Designing a minibinder against a Dehalococcoidia DUF7662 protein

A phenylalanine in a short loop between helical stretches is the landmark of this site, with threonines, an alanine and a tryptophan around it and several acidic residues farther along the chain. The target is a DUF7662 domain-containing protein from a Dehalococcoidia bacterium, possibly just one domain of it, and the binder is a 63-residue helical miniprotein. All structures and binding effects here are computed, not measured.

Target sequence: MEINCLVCGKAIEIPQFIDTDNYDGQINCPACKSLLQVRLFGSKLRRYEVVERGAVAAESNPGQVVGGEIDVESIARYNPLRDYLATYRAAQLNMTFEHIEHIIEAKLETAAYTFKSWWENDRENPQAIAWLEAGWEVEDVDMQRRGVVFKRAKTRQPHS

Starting binder: SYPIFKEFIDNLTNLITFFPGAVLRRIRKSGSISKKAFRKLFDELVNGMMDTYEEYLEKLKNQ

Modelled complex:
């Protein structure tokens, strides 16, 4: 199981000693050394907060977001997309940007219409957390036709 | 009007705040960023900003 650091945005692989079915505790980001409070229940992230920012992140801090700091509210905006994708059994799902906007009940950011990299499968992007946690990946995006192809990722089984 | 102007500025701000992160993520993936890769990202930014400006002008014409 992987989660994106709320401070630097880099992927953190949950240590093997942590029970992802029932855990309430703190972990450090190996990249920025920030201390993060994590509540895992049923292999889902139920609560996720910054306890203490690492020295690397602190140096970048005065009034600017650097290195992919992601707050919980930005992630929560896309929860309806995560939930929609989690219920599908097909191997592929084609969606328009407008269909995604209908699901989340909000307009996508201007960056979504502008940068192909907004659609990358990178957990530093809060929108990507939604489809990756649902077990999907973006396979292709057509910026001119405003369509995205989702395909099922190889499942991260909670067997351990 | 102010709503149209605010939307225009908000959309520009979104593009400008996303761009540095796109560059950093490219550098992290590849170890560096070539002039060609940087120019591609910059062209996307410029095209998005121009599209945003043109939408603003169109909304002004239609009010």
């Amino acid at each position: 199981m992987e989660i994106n650091c709320l401070v630097c945005g880099k992927a953190i692989e949950i240590p093997q000693f942590i029970d992802t079915d029932n855990y309430d505790g703190q972990i450090n980001c190996p990249a920025c050394k920030s201390l993060l409070q994590v509540r895992l229940f049923g292999s889902k992230l139920r609560r996720y907060e910054v306890v203490e920012r690492g020295a690397v992140a602190a140096e970048s801090n005065p009034g600017q977001v650097v290195g992919g700091e992601i707050d919980v509210e930005s992630i929560a905006r896309y929860n309806p997309l995560r939930d929609y994708l989690a219920t599908y059994r097909a191997a592929q799902l084609n969606m328009t940007f407008e269909h995604i906007e209908h699901i989340i009940e909000a307009k996508l950011e201007t960056a979504a219409y502008t940068f192909k990299s907004w659609w990358e499968n990178d957990r530093e992007n809060p929108q990507a957390i939604a489809w990756l946690e649902a077990g999907w990946e973006v396979e292709d995006v057509d910026m001119q036709r405003r369509g995205v192809v989702f395909k099922r990722a190889k499942t991260r089984q909670p067997h351990s | 009007s102010y709503p149209i102007f605010k939307e225009f500025i908000d959309n520009l701000t979104n593009l400008i705040t996303f761009f540095p992160g796109a560059v950093l993520r490219r550098i992290r993936k590849s170890g560096s960023i070539s002039k060609k890769a940087f120019r591609k990202l910059f062209d996307e930014l410029v095209n998005g900003m121009m599209d945003t400006y043109e939408e603003y002008l169109e909304k002004l014409k239609n009010q």

The phenylalanine is target F115. In the starting model, L15, F18 and F19 from the binder's first helix gather around it, joined by E44 and L45 from the second. On one side, binder N11 and N14 hydrogen bond to the target's T110 and A111 region, and binder E7 pairs with target K107. On the other, binder R25, R28 and K29 meet the acidic target residues E120, D122 and E124.

Variant 1. Owing to N to Q at position 14 and F to M at position 18, the predicted complex weakens sharply. Binder N14 normally hydrogen bonds to the backbone of target T110 and A111, while F18 rests against target A111, F115 and W118. Glutamine moves the amide farther out, and methionine replaces a flat ring with a flexible chain. Either could spoil the fit, but the model finds no reliable placement for this variant.

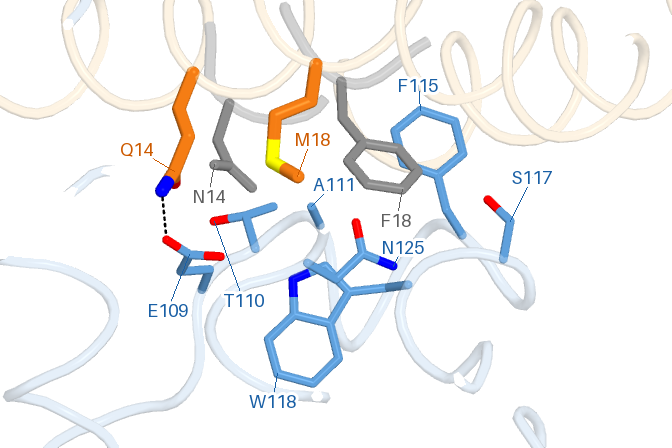
F18M and N14Q near target E109, T110, A111, F115 and W118, with old side chains gray, new ones orange and target residues blue. Only one of the repeated predictions is pictured each time, with dashes for its possible hydrogen bonds; some don't hold up in repeat predictions, and the text doesn't count them.

Variant 2. The mutant with N to E at position 14 and A to E at position 37 should bind far less avidly than the best design so far. Binder E14 keeps the backbone hydrogen bond to target T110 but loses the one to A111. Unlike asparagine, a charged glutamate cannot donate a hydrogen bond, and it also lies against the target's negative E109. Position 37 makes no lasting contact either way, so position 14 is the likelier culprit.

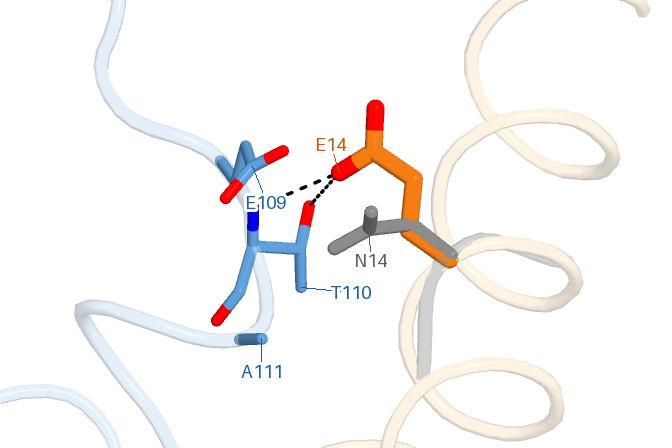
N14E beside target E109, T110 and A111, with the old binder laid onto the new pose.

Variant 3. Honestly, L to T at position 15 with G to H at position 48 looks like a big step backward in predicted binding. Binder L15 sits among target T110, A111, T114 and F115, and G48 just grazes T114. Threonine probably underfills the leucine's space, while histidine may crowd a close approach. With no trustworthy pose, both remain guesses.

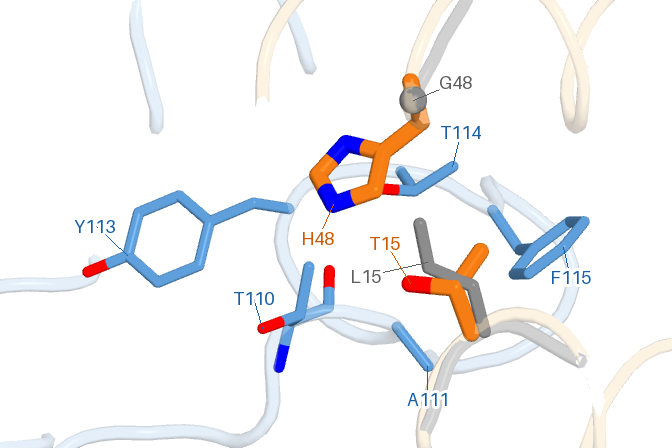
L15T and G48H near target T110, T114 and F115, with the variant laid onto the earlier design's pose.

Variant 4. With L to V at position 24 and E to A at position 44, the modelled complex weakens. Binder A44 still touches target F115, and V24 now brushes target L6. Elsewhere, binder F18 picks up target S117 and R25 pairs with target D122, but L15 loses F115. That loosening around the central ring may outweigh the additions.

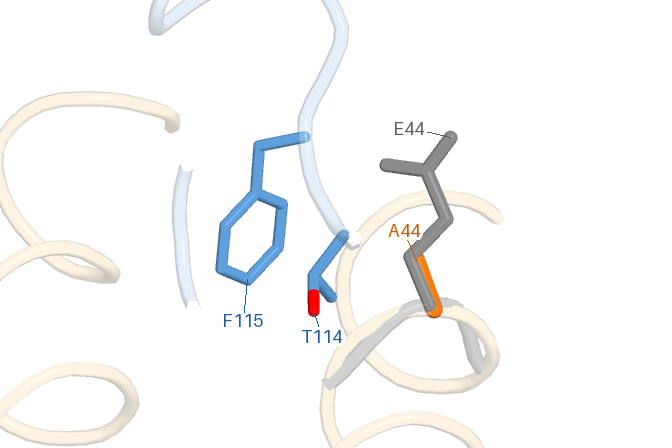
E44A beside target T114 and F115, with the old binder laid onto the new pose.

Variant 5. The mutant with P to A at position 3 and K to V at position 40 should bind more avidly than the best design so far. Neither binder position holds a steady target contact before or after, so the contacts offer no explanation. An effect on the binder's own helices is possible. Both substitutions are carried forward.

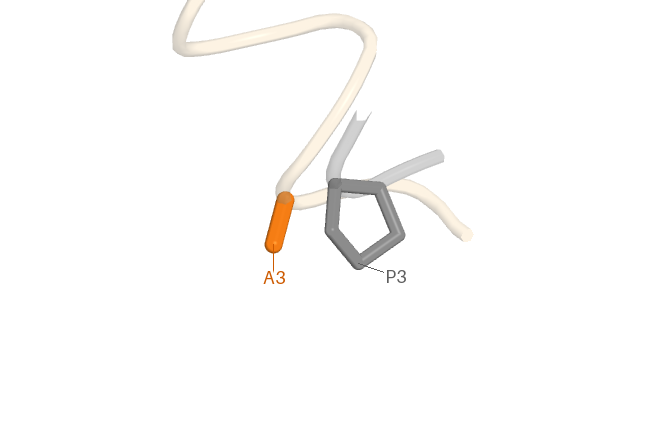
P3A, with no target residue close enough to draw.

Variant 6. N to L at position 11 with F to W at position 18 looks like a major setback in the prediction. Leucine cannot make binder N11's hydrogen bond to target T110. Tryptophan stays aromatic but may be too large for F18's space among target A111, F115 and W118. No dependable pose emerges to separate these possibilities.

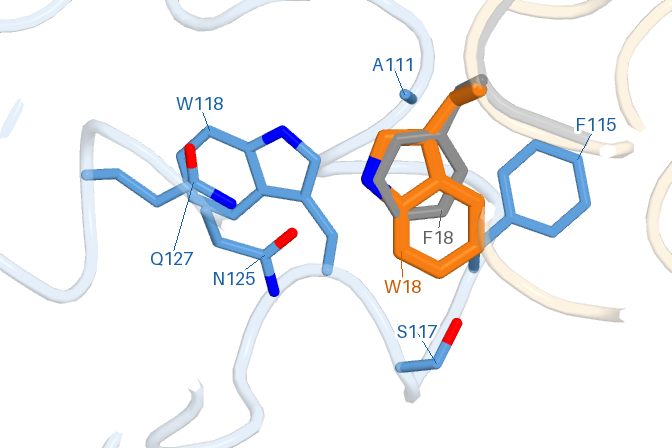
F18W near target A111, F115 and W118, with the variant laid onto the earlier design's pose.

Variant 7. Owing to N to Q at position 11 and F to P at position 19, the predicted complex becomes much weaker. Glutamine keeps the amide that binder N11 offers target T110, though at a different reach. Proline removes a ring that leans on target F115 and may distort the helix, especially next to binder P20. The model cannot settle on a pose, and the proline could be responsible by itself.

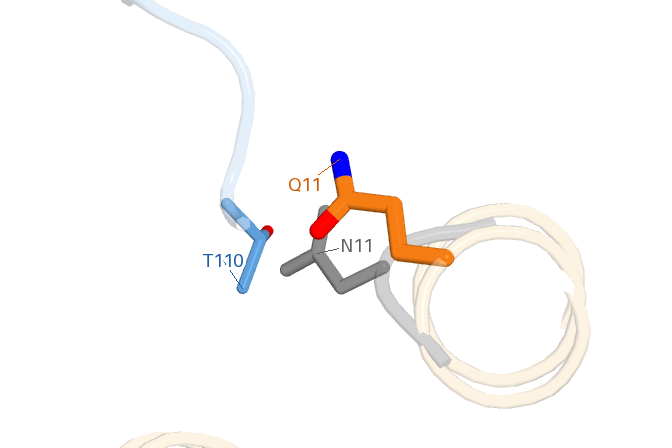
N11Q near target T110, with the variant laid onto the earlier design's pose.

Variant 8. The mutant with E to D at position 44 should bind much less avidly than the best design so far. Binder D44 still lies against target F115, and R25 even gains a salt bridge to target E120, so the contacts do not account for the drop. Shortening alone seems insufficient, since the alanine-containing variant suffers less. Perhaps aspartate holds its charge awkwardly near the ring, or suits the helix poorly.

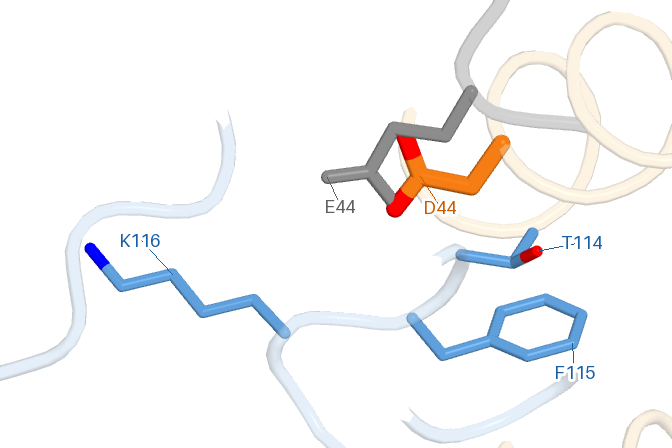
E44D beside target T114, F115 and K116.

Variant 9. Honestly, R to Q at position 28 with L to Q at position 41 looks like a large step backward in predicted affinity. Binder R28 forms a salt bridge with target E124, whereas neutral Q28 has no steady partner. Binder L41 skims target F115, and Q41 skims both F115 and S117. The lost charge pair and the polar group beside the ring are both plausible costs.

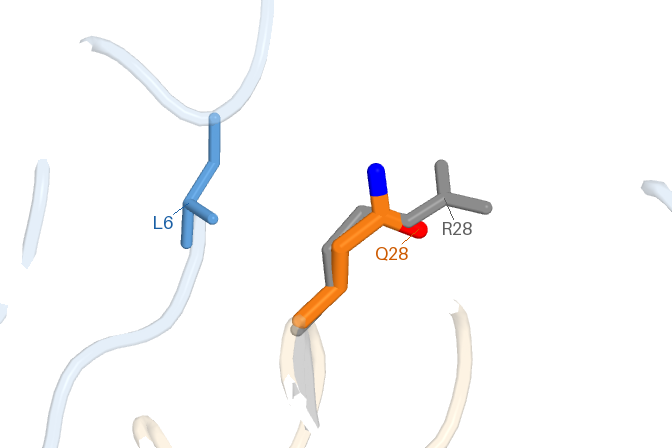
R28Q with target L6 drawn and the old binder laid onto the new pose.

Variant 10. With L to M at position 15 and E to L at position 44, the modelled complex weakens greatly. Both original binder residues press on target F115, and the replacements yield no credible pose. Methionine is hydrophobic but lacks leucine's branched shape, and leucine at 44 removes the charge. Simply offering the ring greasy neighbours does not appear to be enough.

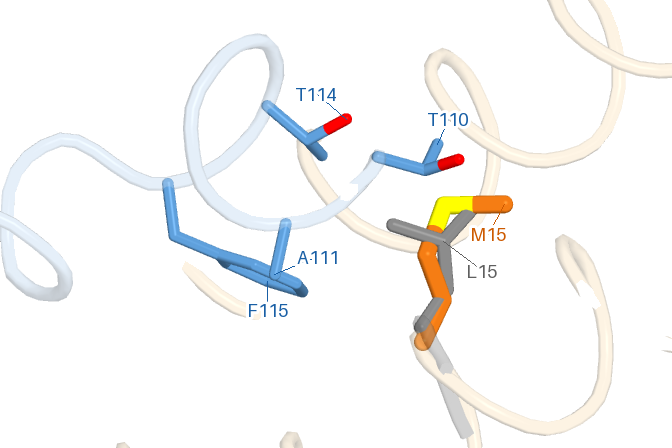
L15M near target T110, A111, T114 and F115, with the variant laid onto the earlier design's pose.

Variant 11. The mutant with S to G at position 30 should bind more avidly than the best design so far. Neither residue has a lasting target contact, so any reason is speculative. Glycine may ease the turn out of the binder's first helix, just past its basic residues. This substitution is kept.

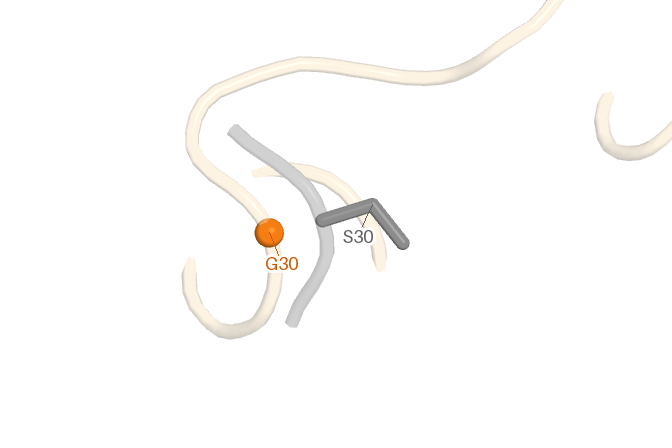
S30G, with no target residue near enough to show.

Variant 12. K to M at position 29 with T to I at position 52 looks like a serious loss in the prediction. Binder K29 pairs with target E120, while methionine, similar in length but uncharged, finds no steady contact. Binder I52 sits more firmly on target T110 than T52 does. The extra packing may fail to repay the salt bridge, or may itself be unwelcome.

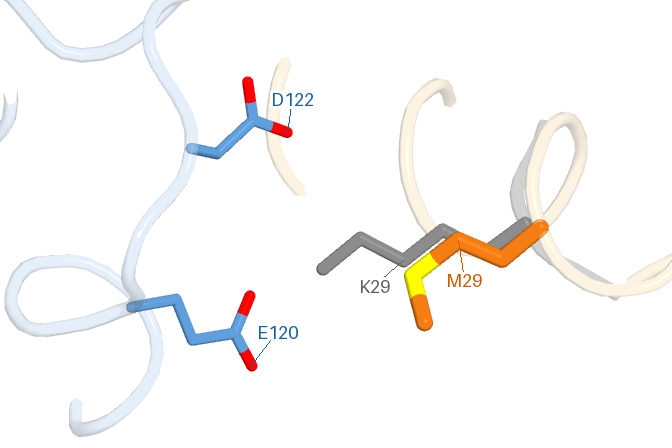
K29M near target E120 and D122.

Variant 13. Owing to N to T at position 11 and G to T at position 48, the predicted complex weakens severely. Threonine can hydrogen bond, but may be too short to reach target T110 as binder N11 does. At 48 it adds a branched side chain where glycine barely clears target T114. The pose is uncertain, so the blame cannot be divided.

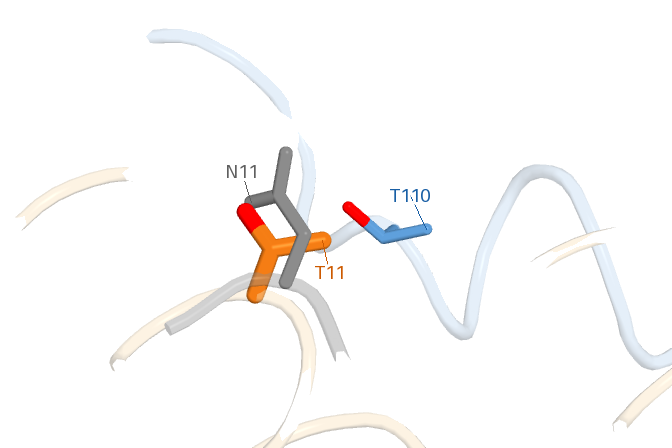
N11T beside target T110.

Variant 14. The mutant with F to I at position 18 and E to T at position 44 should bind far less avidly than the best design so far. In that design, binder E44 both packs against target F115 and hydrogen bonds to the backbone of target K116, which threonine probably cannot reach. Isoleucine lacks the broad face that F18 presents to target F115 and W118. No reliable pose is available to check either idea.

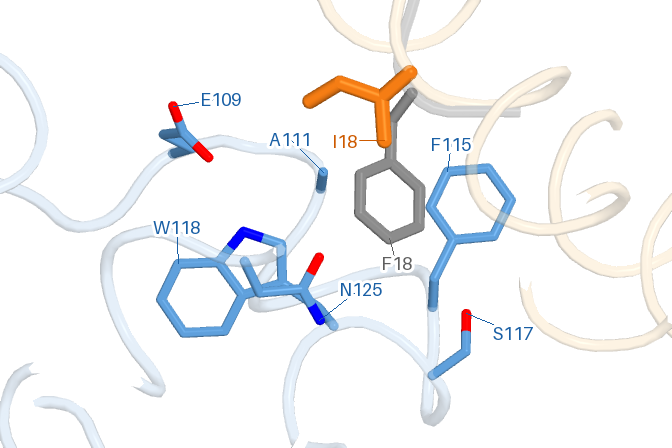
F18I near target A111, F115 and W118, with the variant laid onto the earlier design's pose.

Variant 15. Honestly, F to Y at position 18 with E to R at position 44 looks like a steep decline in predicted binding. Tyrosine adds a hydroxyl that may not fit in binder F18's largely nonpolar surroundings. Arginine reverses the charge at 44 and is ill suited to replace glutamate's bond to the target K116 backbone. The model gives no convincing placement, and tyrosine alone remains untested.

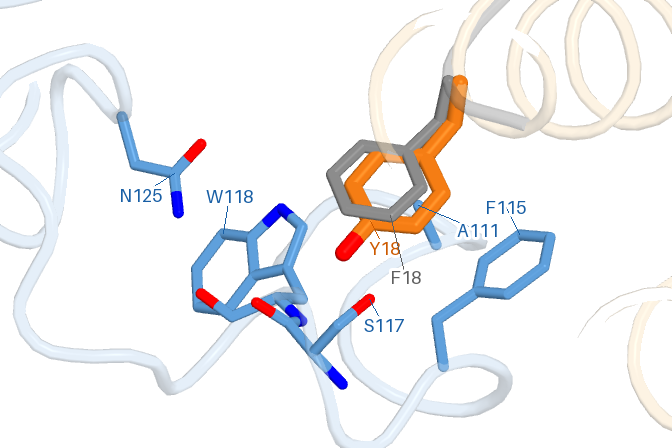
F18Y near target A111, F115, S117 and W118, with the variant laid onto the earlier design's pose.

Variant 16. With P to I at position 20 and D to T at position 43, the modelled complex strengthens. Neither position contacts the target steadily, but binder R25 gains a salt bridge to target D122. Removing a mid-helix proline restores a backbone hydrogen bond donor, which may steady the stretch between F19 and R25. Both substitutions are carried forward.

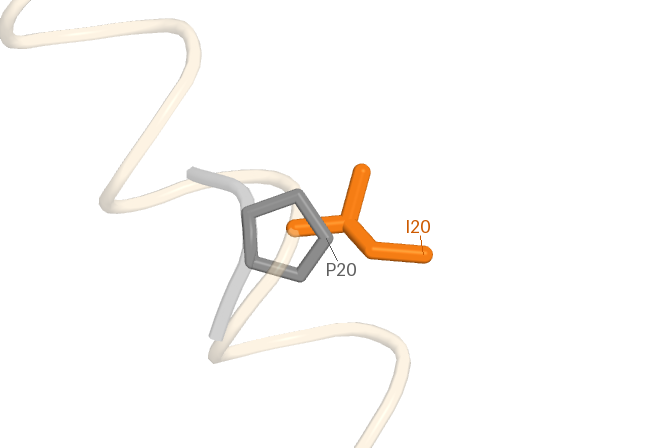
P20I, with no target residue within drawing range.

Variant 17. The mutant with T to D at position 43 should bind about as well as the best design so far. Neither side chain has a steady target contact. Since restoring aspartate changes little, the previous gain most likely comes from isoleucine at 20. The design keeps T43.

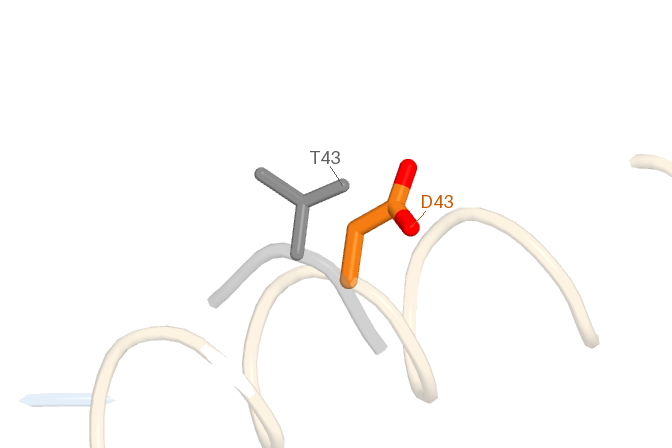
T43D, with no target residue close enough to appear.

The best design overall is variant 16, which is predicted to bind far better than the start. It carries P to A at position 3, P to I at 20, S to G at 30, K to V at 40 and D to T at 43, none of which touches the target steadily.

Final binder: SYAIFKEFIDNLTNLITFFIGAVLRRIRKGGSISKKAFRVLFTELVNGMMDTYEEYLEKLKNQ

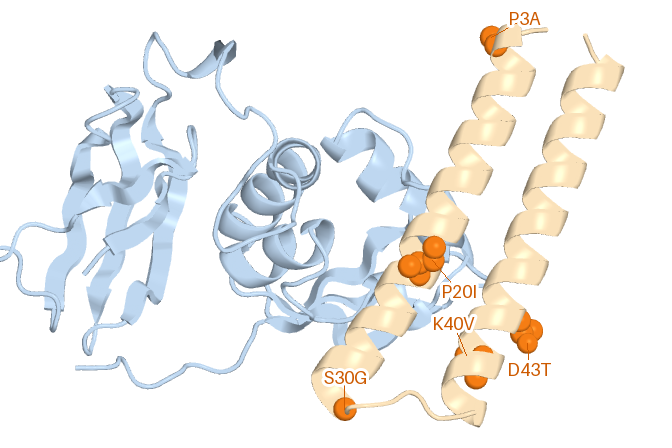
The whole final complex, with the target pale blue, the binder pale orange and side chains that differ from the start as orange spheres.

So what does this target want? The predictions favor enclosing target F115 with binder L15, F18, F19 and L45, with phenylalanine at 18 also reaching target A111, S117 and W118. They favor glutamate at 44, which lies along the ring and bonds to the target K116 backbone. Short amides at binder 11 and 14 suit the target's E109 to A111 stretch, and glycine at 48 appears to leave room for T114.

Facing the acidic patch, they favor positive side chains. In the confidently modelled final complex, binder R25 and K29 pair with target D122, R26 with E120, and R28 with E124, while R25 also hydrogen bonds to target N125.

The changes to avoid appear to be resizing the residues around F115, neutralizing those basic residues, putting an acid at 14 and placing proline in the middle of the binding helix. Most of that evidence comes from paired substitutions, and only aspartate at 44 is shown to be unfavorable on its own. The predicted gains come from keeping the contact residues and adjusting the helices that hold them.